Interviewer: A loop phenylalanine stands out at this site on a bacterial flavodoxin-like domain-containing protein, flanked by arginines and near a hydrophobic helix.

The target is: MQILIVYDSFFGNTEQIARQIGEALDKTHKVETVRAGDATAEMTTAAELLIVGSPTRGFRPSEDTARFLDLFGRGSLDGKKVAAFDTRIPVETIQSGLLRFIVNKGGYAAPAIAKKLERSGARLIAPPEGFFVNGTEGPLKEGELERAAAWARSLISG

The starting minibinder is: SPREARRLARLRARAGRPPDPAEIRALKRQIRSLVRQLMAILDRDGRGTDKDPEVAALLDALFDAIEHLFDLEPGDDFSFLALATQ

Predicted complex (target, then binder):
């Protein structure tokens, strides 16, 4: 299977997740991992599975991720298998009911990525996934690289 | 979505221009004001759903401002919201 992983990253955390996903799959599949700013529509056409990951910024994917997704009009990804992931701060630390209401309505990058891909005709093969960072610049929460590898293998099994 | 379209238009218009600190400060003021308006409605009416047209309009404006701010200045979603609450 030919797999394209498209990611953006400002502090290295999302990049670590993207690389770990690629390493979990490249023993049995052809994997290319590229930054969103360098990804092209031609690369996407060649891939049988497109995995898109972004840090969550203001409840949305990064600018470069949004620009990459904007390459695809309605129907342009018909039948393409896709998966989405993000990095995020754990929400369980929120004590304020108002902040929880706002976060609940704002959401995360991976669901937005998945929704955009589905509007372009793609088939989402798993629920969007989030990986935790301890703060804005990281590091990743302990165990998240192992979880990313397991998630990656679960995308292919079945 | 209209908000997604507005964000893409802003990204195109900025075209690599460096962020203006005054614009960042104005967005932060706007976000604080919108959060306070939301809090006042939720305290007063008990109708804290996005189906209320006033709440829906405030949420749309709030998320538009948040998306705009984070395109100009990276930060985590909770640090700035802590500053926006009283």
């Amino acid at each position: 299977m030919q797999i394209l992983i498209v990611y953006d990253s400002f502090f290295g955390n999302t990049e670590q997740i993207a690389r770990q996903i690629g390493e979990a799959l490249d023993k049995t599949h052809k994997v290319e991992t590229v930054r969103a700013g360098d990804a092209t529509a031609e690369m996407t056409t060649a891939a049988e599975l497109l995995i898109v990951g972004s840090p969550t910024r203001g409840f949305r994917p990064s600018e470069d991720t949004a620009r990459f997704l904007d390459l695809f009009g309605r129907g342009s990804l018909d039948g393409k298998k896709v998966a989405a992931f993000d990095t995020r701060i754990p929400v369980e630390t929120i004590q304020s009911g108002l902040l929880r209401f706002i976060v609940n309505k704002g959401g995360y990058a991976a669901p937005a990525i998945a929704k955009k891909l589905e509007r372009s005709g793609a088939r989402l093969i798993a629920p969007p996934e989030g990986f935790f960072v301890n703060g804005t610049e990281g590091p990743l929460k302990e165990g998240e690289l192992e979880r990313a590898a397991a998630w990656a293998r679960s995308l292919i099994s079945g | 979505s209209p908000r997604e379209a507005r964000r893409l238009a802003r990204l195109r218009a900025r075209a690599g221009r460096p962020p203006d600190p005054a614009e960042i400060r104005a967005l932060k003021r706007q976000i604080r004001s919108l959060v306070r308006q939301l809090m006042a409605i939720l305290d007063r009416d008990g109708r804290g759903t996005d189906k209320d047209p006033e709440v829906a309009a405030l949420l749309d404006a709030l998320f538009d401002a948040i998306e705009h701010l984070f395109d100009l200045e990276p930060g985590d979603d909770f640090s700035f919201l802590a500053l926006a609450t009283q």

How is each mutant judged?

Designer: Every structure is computed, and each statement about binding is a prediction from the modelled interface, with nothing measured.

Interviewer: What happens with isoleucine in place of the binder's Leu59, in helix 3?

Designer: Computed binding goes down sharply. Leu59 rests against the target's Phe101, while the mutant has no reliable bound arrangement. Isoleucine branches nearer the backbone and may fit this helix poorly.

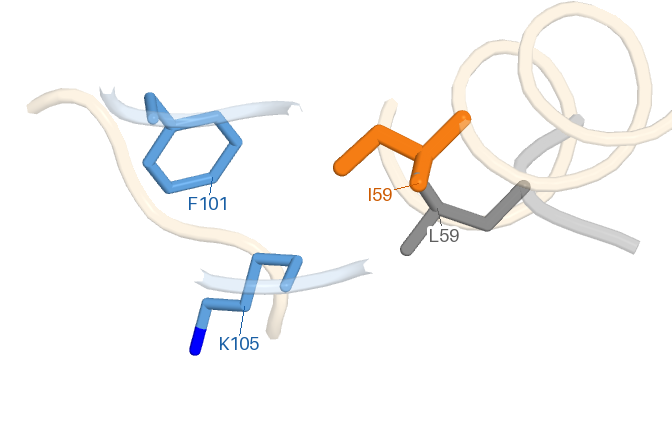
Isoleucine (orange) in place of Leu59 (gray), with target Phe101 and Lys105 in blue. In every panel, a dashed line is a polar contact in that particular model; only those that persist from model to model count as bonds in the text.

Interviewer: And glutamate in place of Asp77, in helix 4?

Designer: That is predicted to boost binding. Aspartate touches the target's Phe59; glutamate also reaches Thr56 and Ile89, probably thanks to its extra carbon. This mutant becomes the parent sequence, on which further substitutions are made.

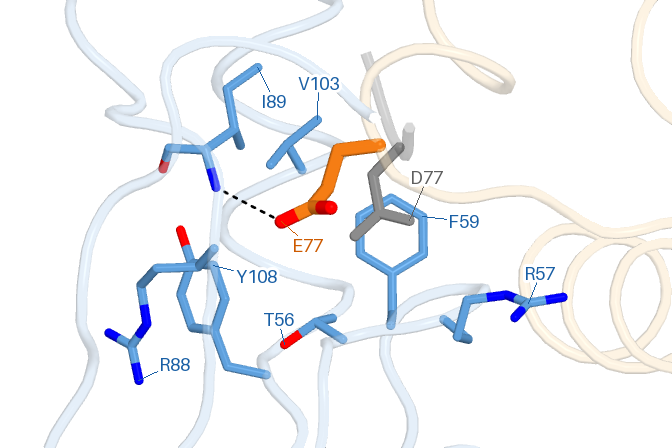
Glutamate in place of Asp77, with target Thr56, Phe59 and Ile89.

Interviewer: Tyrosine in place of Phe63, in helix 3, with aspartate in place of Phe78, in helix 4?

Designer: The pair is predicted to diminish binding greatly. Phe63 nestles among the target's Phe59, Ile102, Lys105 and Gly106. Tyrosine adds hydrogen bonds to the backbone there but loses Lys105. Aspartate gives up Phe78's contacts with target Ile89 and the Asn134 to Thr136 loop. Either substitution could be responsible.

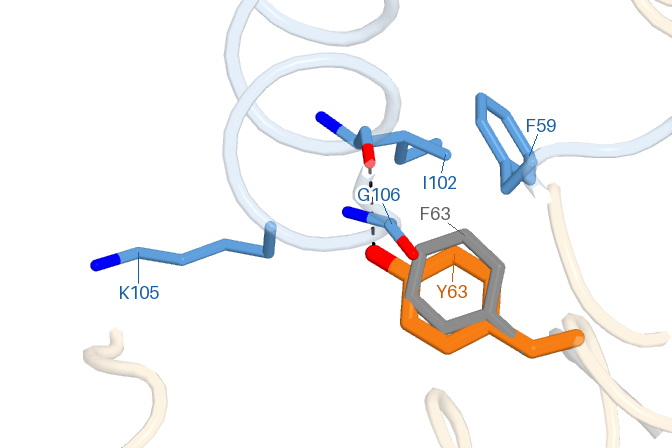
Tyrosine in place of Phe63, with target Phe59, Ile102, Lys105 and Gly106.

Interviewer: Isoleucine in place of Phe63, with glutamine in place of the loop residue Gly75?

Designer: Computed binding goes down steeply. Isoleucine stays hydrophobic but misses the target's Ile102, perhaps lacking the ring's reach. Gly75's backbone hydrogen bond to target Arg57 also disappears.

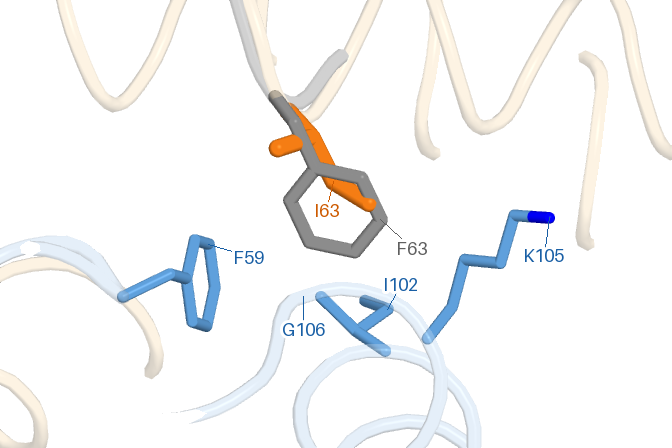
Isoleucine in place of Phe63, with target Phe59 and Ile102.

Interviewer: What about glutamine in place of both Phe63 and Phe78?

Designer: This is predicted to diminish binding severely. No dependable complex emerges, so I can only infer that two flexible polar side chains replace too much hydrophobic surface.

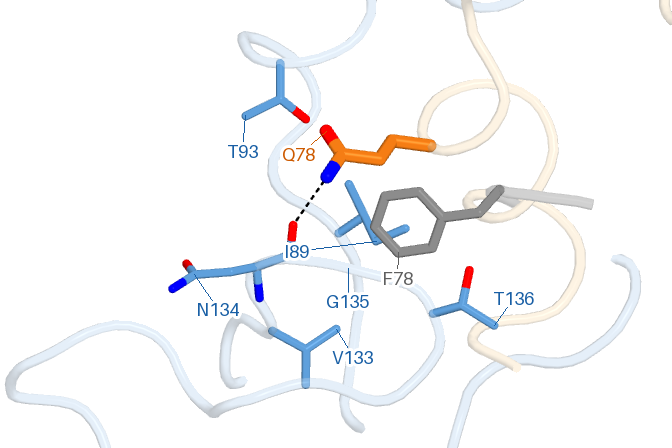
Glutamine in place of Phe78, with target Ile89 and Val133 to Thr136.

Interviewer: Leucine in place of Asp76, in the binder's loop?

Designer: Computed binding holds about level. Aspartate's hydrogen bond to target Thr136 gives way to one from the leucine backbone to Arg57. Neighbouring contacts shift too, and gains may offset losses. The parent sequence keeps aspartate.

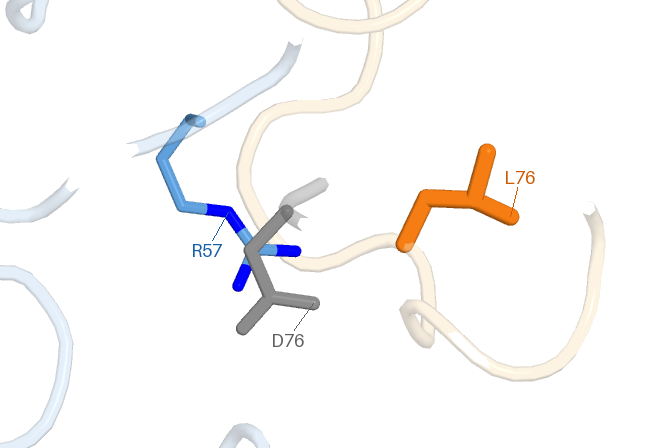
Leucine in place of Asp76 near target Arg57, with the old binder overlaid on the new pose.

Interviewer: Leucine in place of Arg7, in helix 1, and glutamine in place of Asp50, in a loop?

Designer: Computed binding goes down. Leucine cannot make Arg7's hydrogen bond to the backbone of target Pro61. Neutral glutamine leans on target Phe101 and forfeits Asp50's salt bridge with Lys105. Both polar losses may matter.

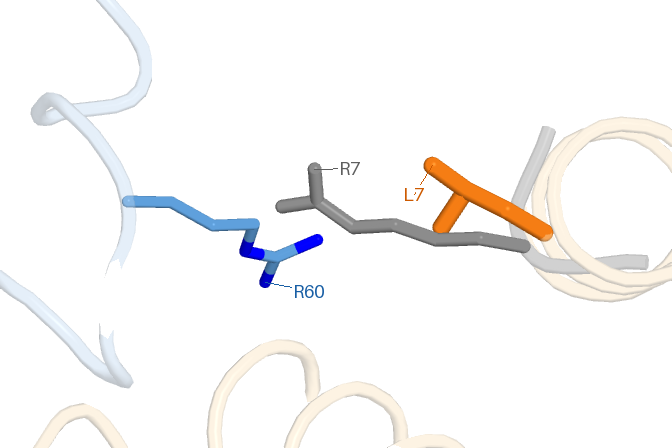
Leucine in place of Arg7 near target Arg60, with the old binder overlaid on the new pose.

Interviewer: How does valine in place of Ile66, in helix 3, fare?

Designer: Predicted binding is essentially unchanged. Both residues touch the target's Gly58 and Phe59, so the extra carbon seems dispensable. The parent sequence stays as it is.

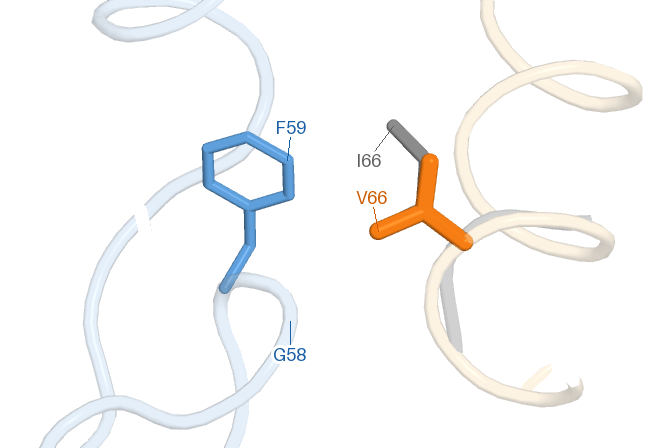
Valine in place of Ile66, with target Gly58 and Phe59.

Interviewer: Asparagine in place of Asp50, plus leucine in place of Phe63?

Designer: Computed binding goes down a long way. Asparagine still touches target Lys105 but lacks the charge for a salt bridge. Leucine keeps target Phe59 and Gly106 while losing Ile102 and Lys105. The costs in charge and packing cannot be separated here.

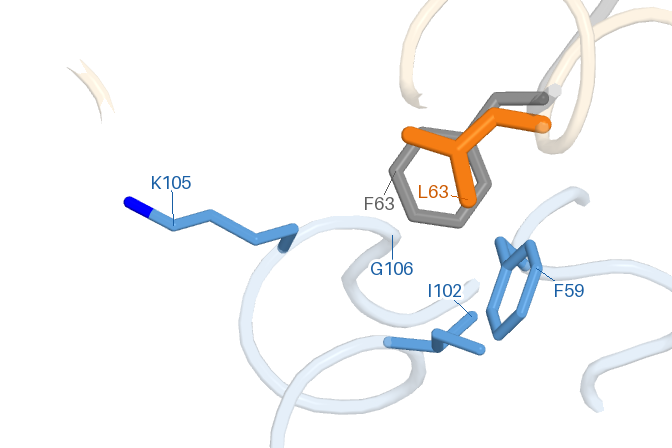
Leucine in place of Phe63, with target Phe59, Ile102 and Lys105.

Interviewer: Isoleucine in place of Val35, in helix 2, and tyrosine in place of Phe80, in helix 4?

Designer: They are predicted to diminish binding. Position 35 only grazes target Leu99 either way. Phe80 meets the target's Phe59, Leu99, Ile102 and Val103, whereas tyrosine retains just Phe59. Its hydroxyl may be unwelcome on that oily surface.

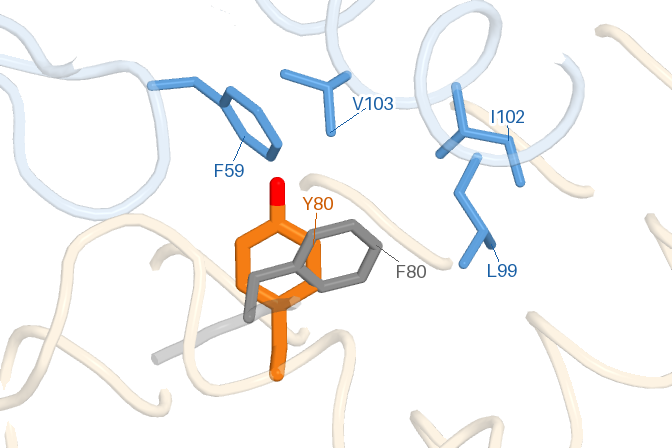
Tyrosine in place of Phe80, with target Phe59, Leu99, Ile102 and Val103.

Interviewer: Aspartate in place of both Phe63 and Glu77?

Designer: Computed binding goes down drastically, with no trustworthy pose to inspect. Putting a charge in Phe63's largely hydrophobic seat is probably costly, and shortening Glu77 undoes the earlier favorable substitution.

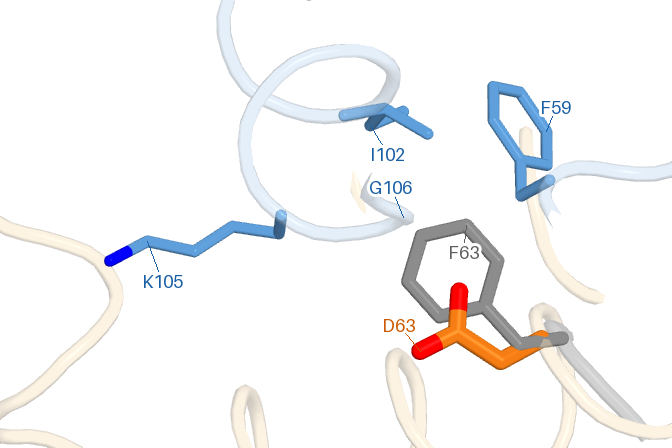
Aspartate in place of Phe63, overlaid on the earlier pose, with target Phe59 and Ile102.

Interviewer: Proline in place of Leu62, in helix 3, with tyrosine in place of Phe80?

Designer: This combination is predicted to diminish binding greatly. Leu62 normally lies against target Ile102, but the mutant cannot be placed with confidence. Proline may disrupt the helix, adding to any cost from tyrosine.

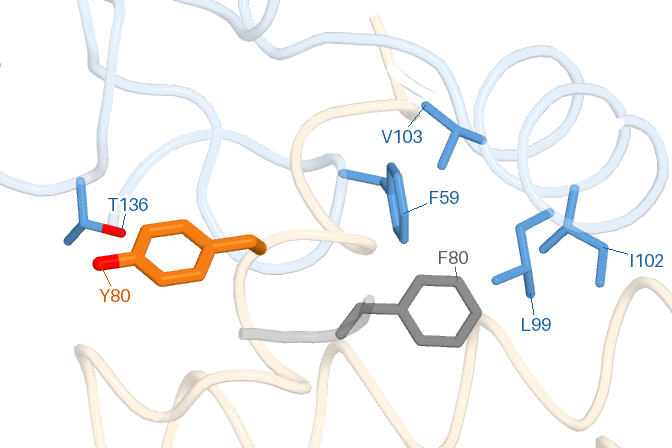
Tyrosine in place of Phe80, overlaid on the earlier pose, with target Leu99 and Val103.

Interviewer: Alanine in place of Phe78, on its own?

Designer: Computed binding hardly moves, and the parent sequence stands. Alanine merely brushes target Ile89 and Thr136, so the contacts don't explain this tolerance. It suggests that Phe63 matters more in the mutants changing both, although polar residues at 78 could carry their own cost.

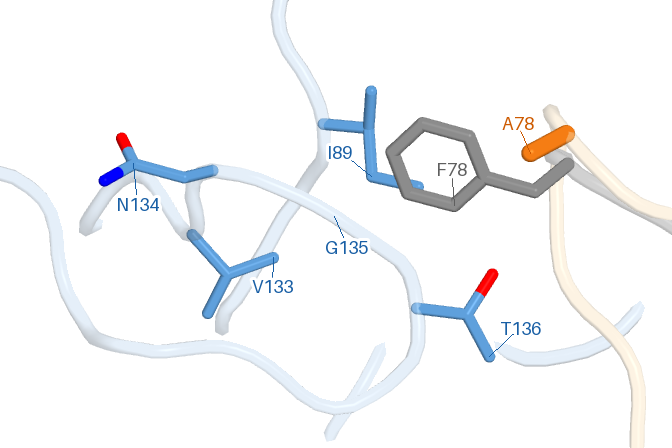
Alanine in place of Phe78, with target Ile89 and Thr136.

Interviewer: Aspartate in place of Glu67, in helix 3, and phenylalanine in place of Gly75?

Designer: Computed binding goes up, and both enter the parent sequence. The shorter acid preserves the salt bridge with target Arg60. Position 75 trades its backbone hydrogen bond to target Arg57 for one to Gly58's backbone. Helix 1 contacts also rearrange, so the binder may sit differently; neither substitution earns sole credit.

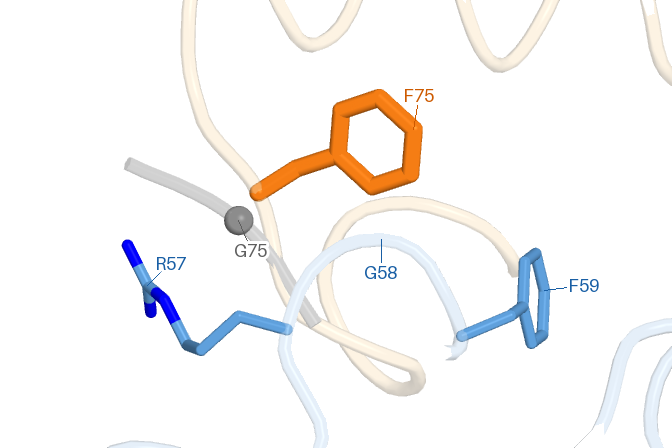
Phenylalanine in place of Gly75, with target Arg57, Gly58 and Phe59.

Interviewer: Glutamine in place of Met39, in helix 2, and threonine in place of Phe70, in helix 3?

Designer: Together they are predicted to boost binding, and both are kept. Glutamine maintains contact with target Leu98. Threonine touches target Gly58 and Arg60, where the ring touches Arg57 and Gly58. The binder's Phe80 gains target Leu99 and Val103, and its Ala84 gains Leu99. Less bulk at 70 may let helix 4 settle closer.

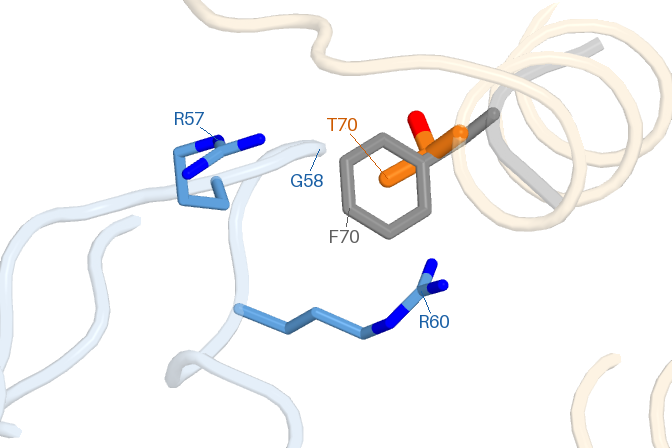
Threonine in place of Phe70, with target Arg57, Gly58 and Arg60.

Interviewer: Which mutant ranks best overall?

Designer: The one carrying Gln39, Asp67, Thr70, Phe75 and Glu77. Its computed binding is far above the start's, and its interface is confidently modelled.

Its sequence is: SPREARRLARLRARAGRPPDPAEIRALKRQIRSLVRQLQAILDRDGRGTDKDPEVAALLDALFDAIDHLTDLEPFDEFSFLALATQ

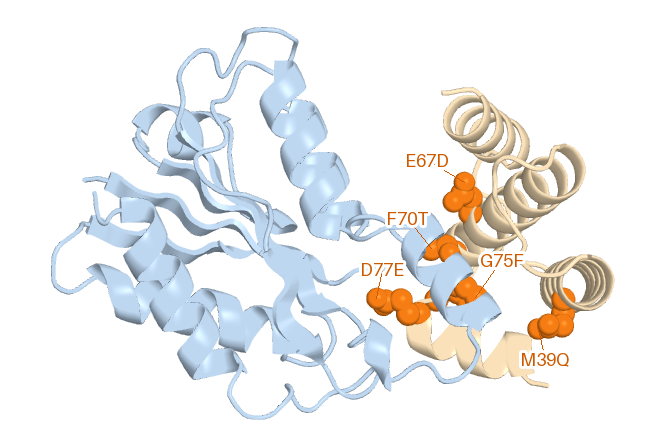
The whole complex, with the target pale blue, the binder pale orange and side chains differing from the start as orange spheres.

Interviewer: So what does this target want from a binder?

Designer: The predictions favor phenylalanine at binder position 63, spanning the target's Phe59 and helix, though every replacement there comes with another substitution. Leu59, Leu62 and Phe80 supply hydrophobic packing along that helix. Acids at 50 and 67 pair with target Lys105 and Arg60, and glutamate at 77 reaches Thr56 and Ile89. Threonine at 70 and phenylalanine at 75 are favored alongside their partner substitutions, while 66 and 78 tolerate smaller nonpolar residues.

The predictions argue against isoleucine at 59 and, less directly, against proline in helix 3, neutralizing Asp50, or adding polar groups at 63 and 80.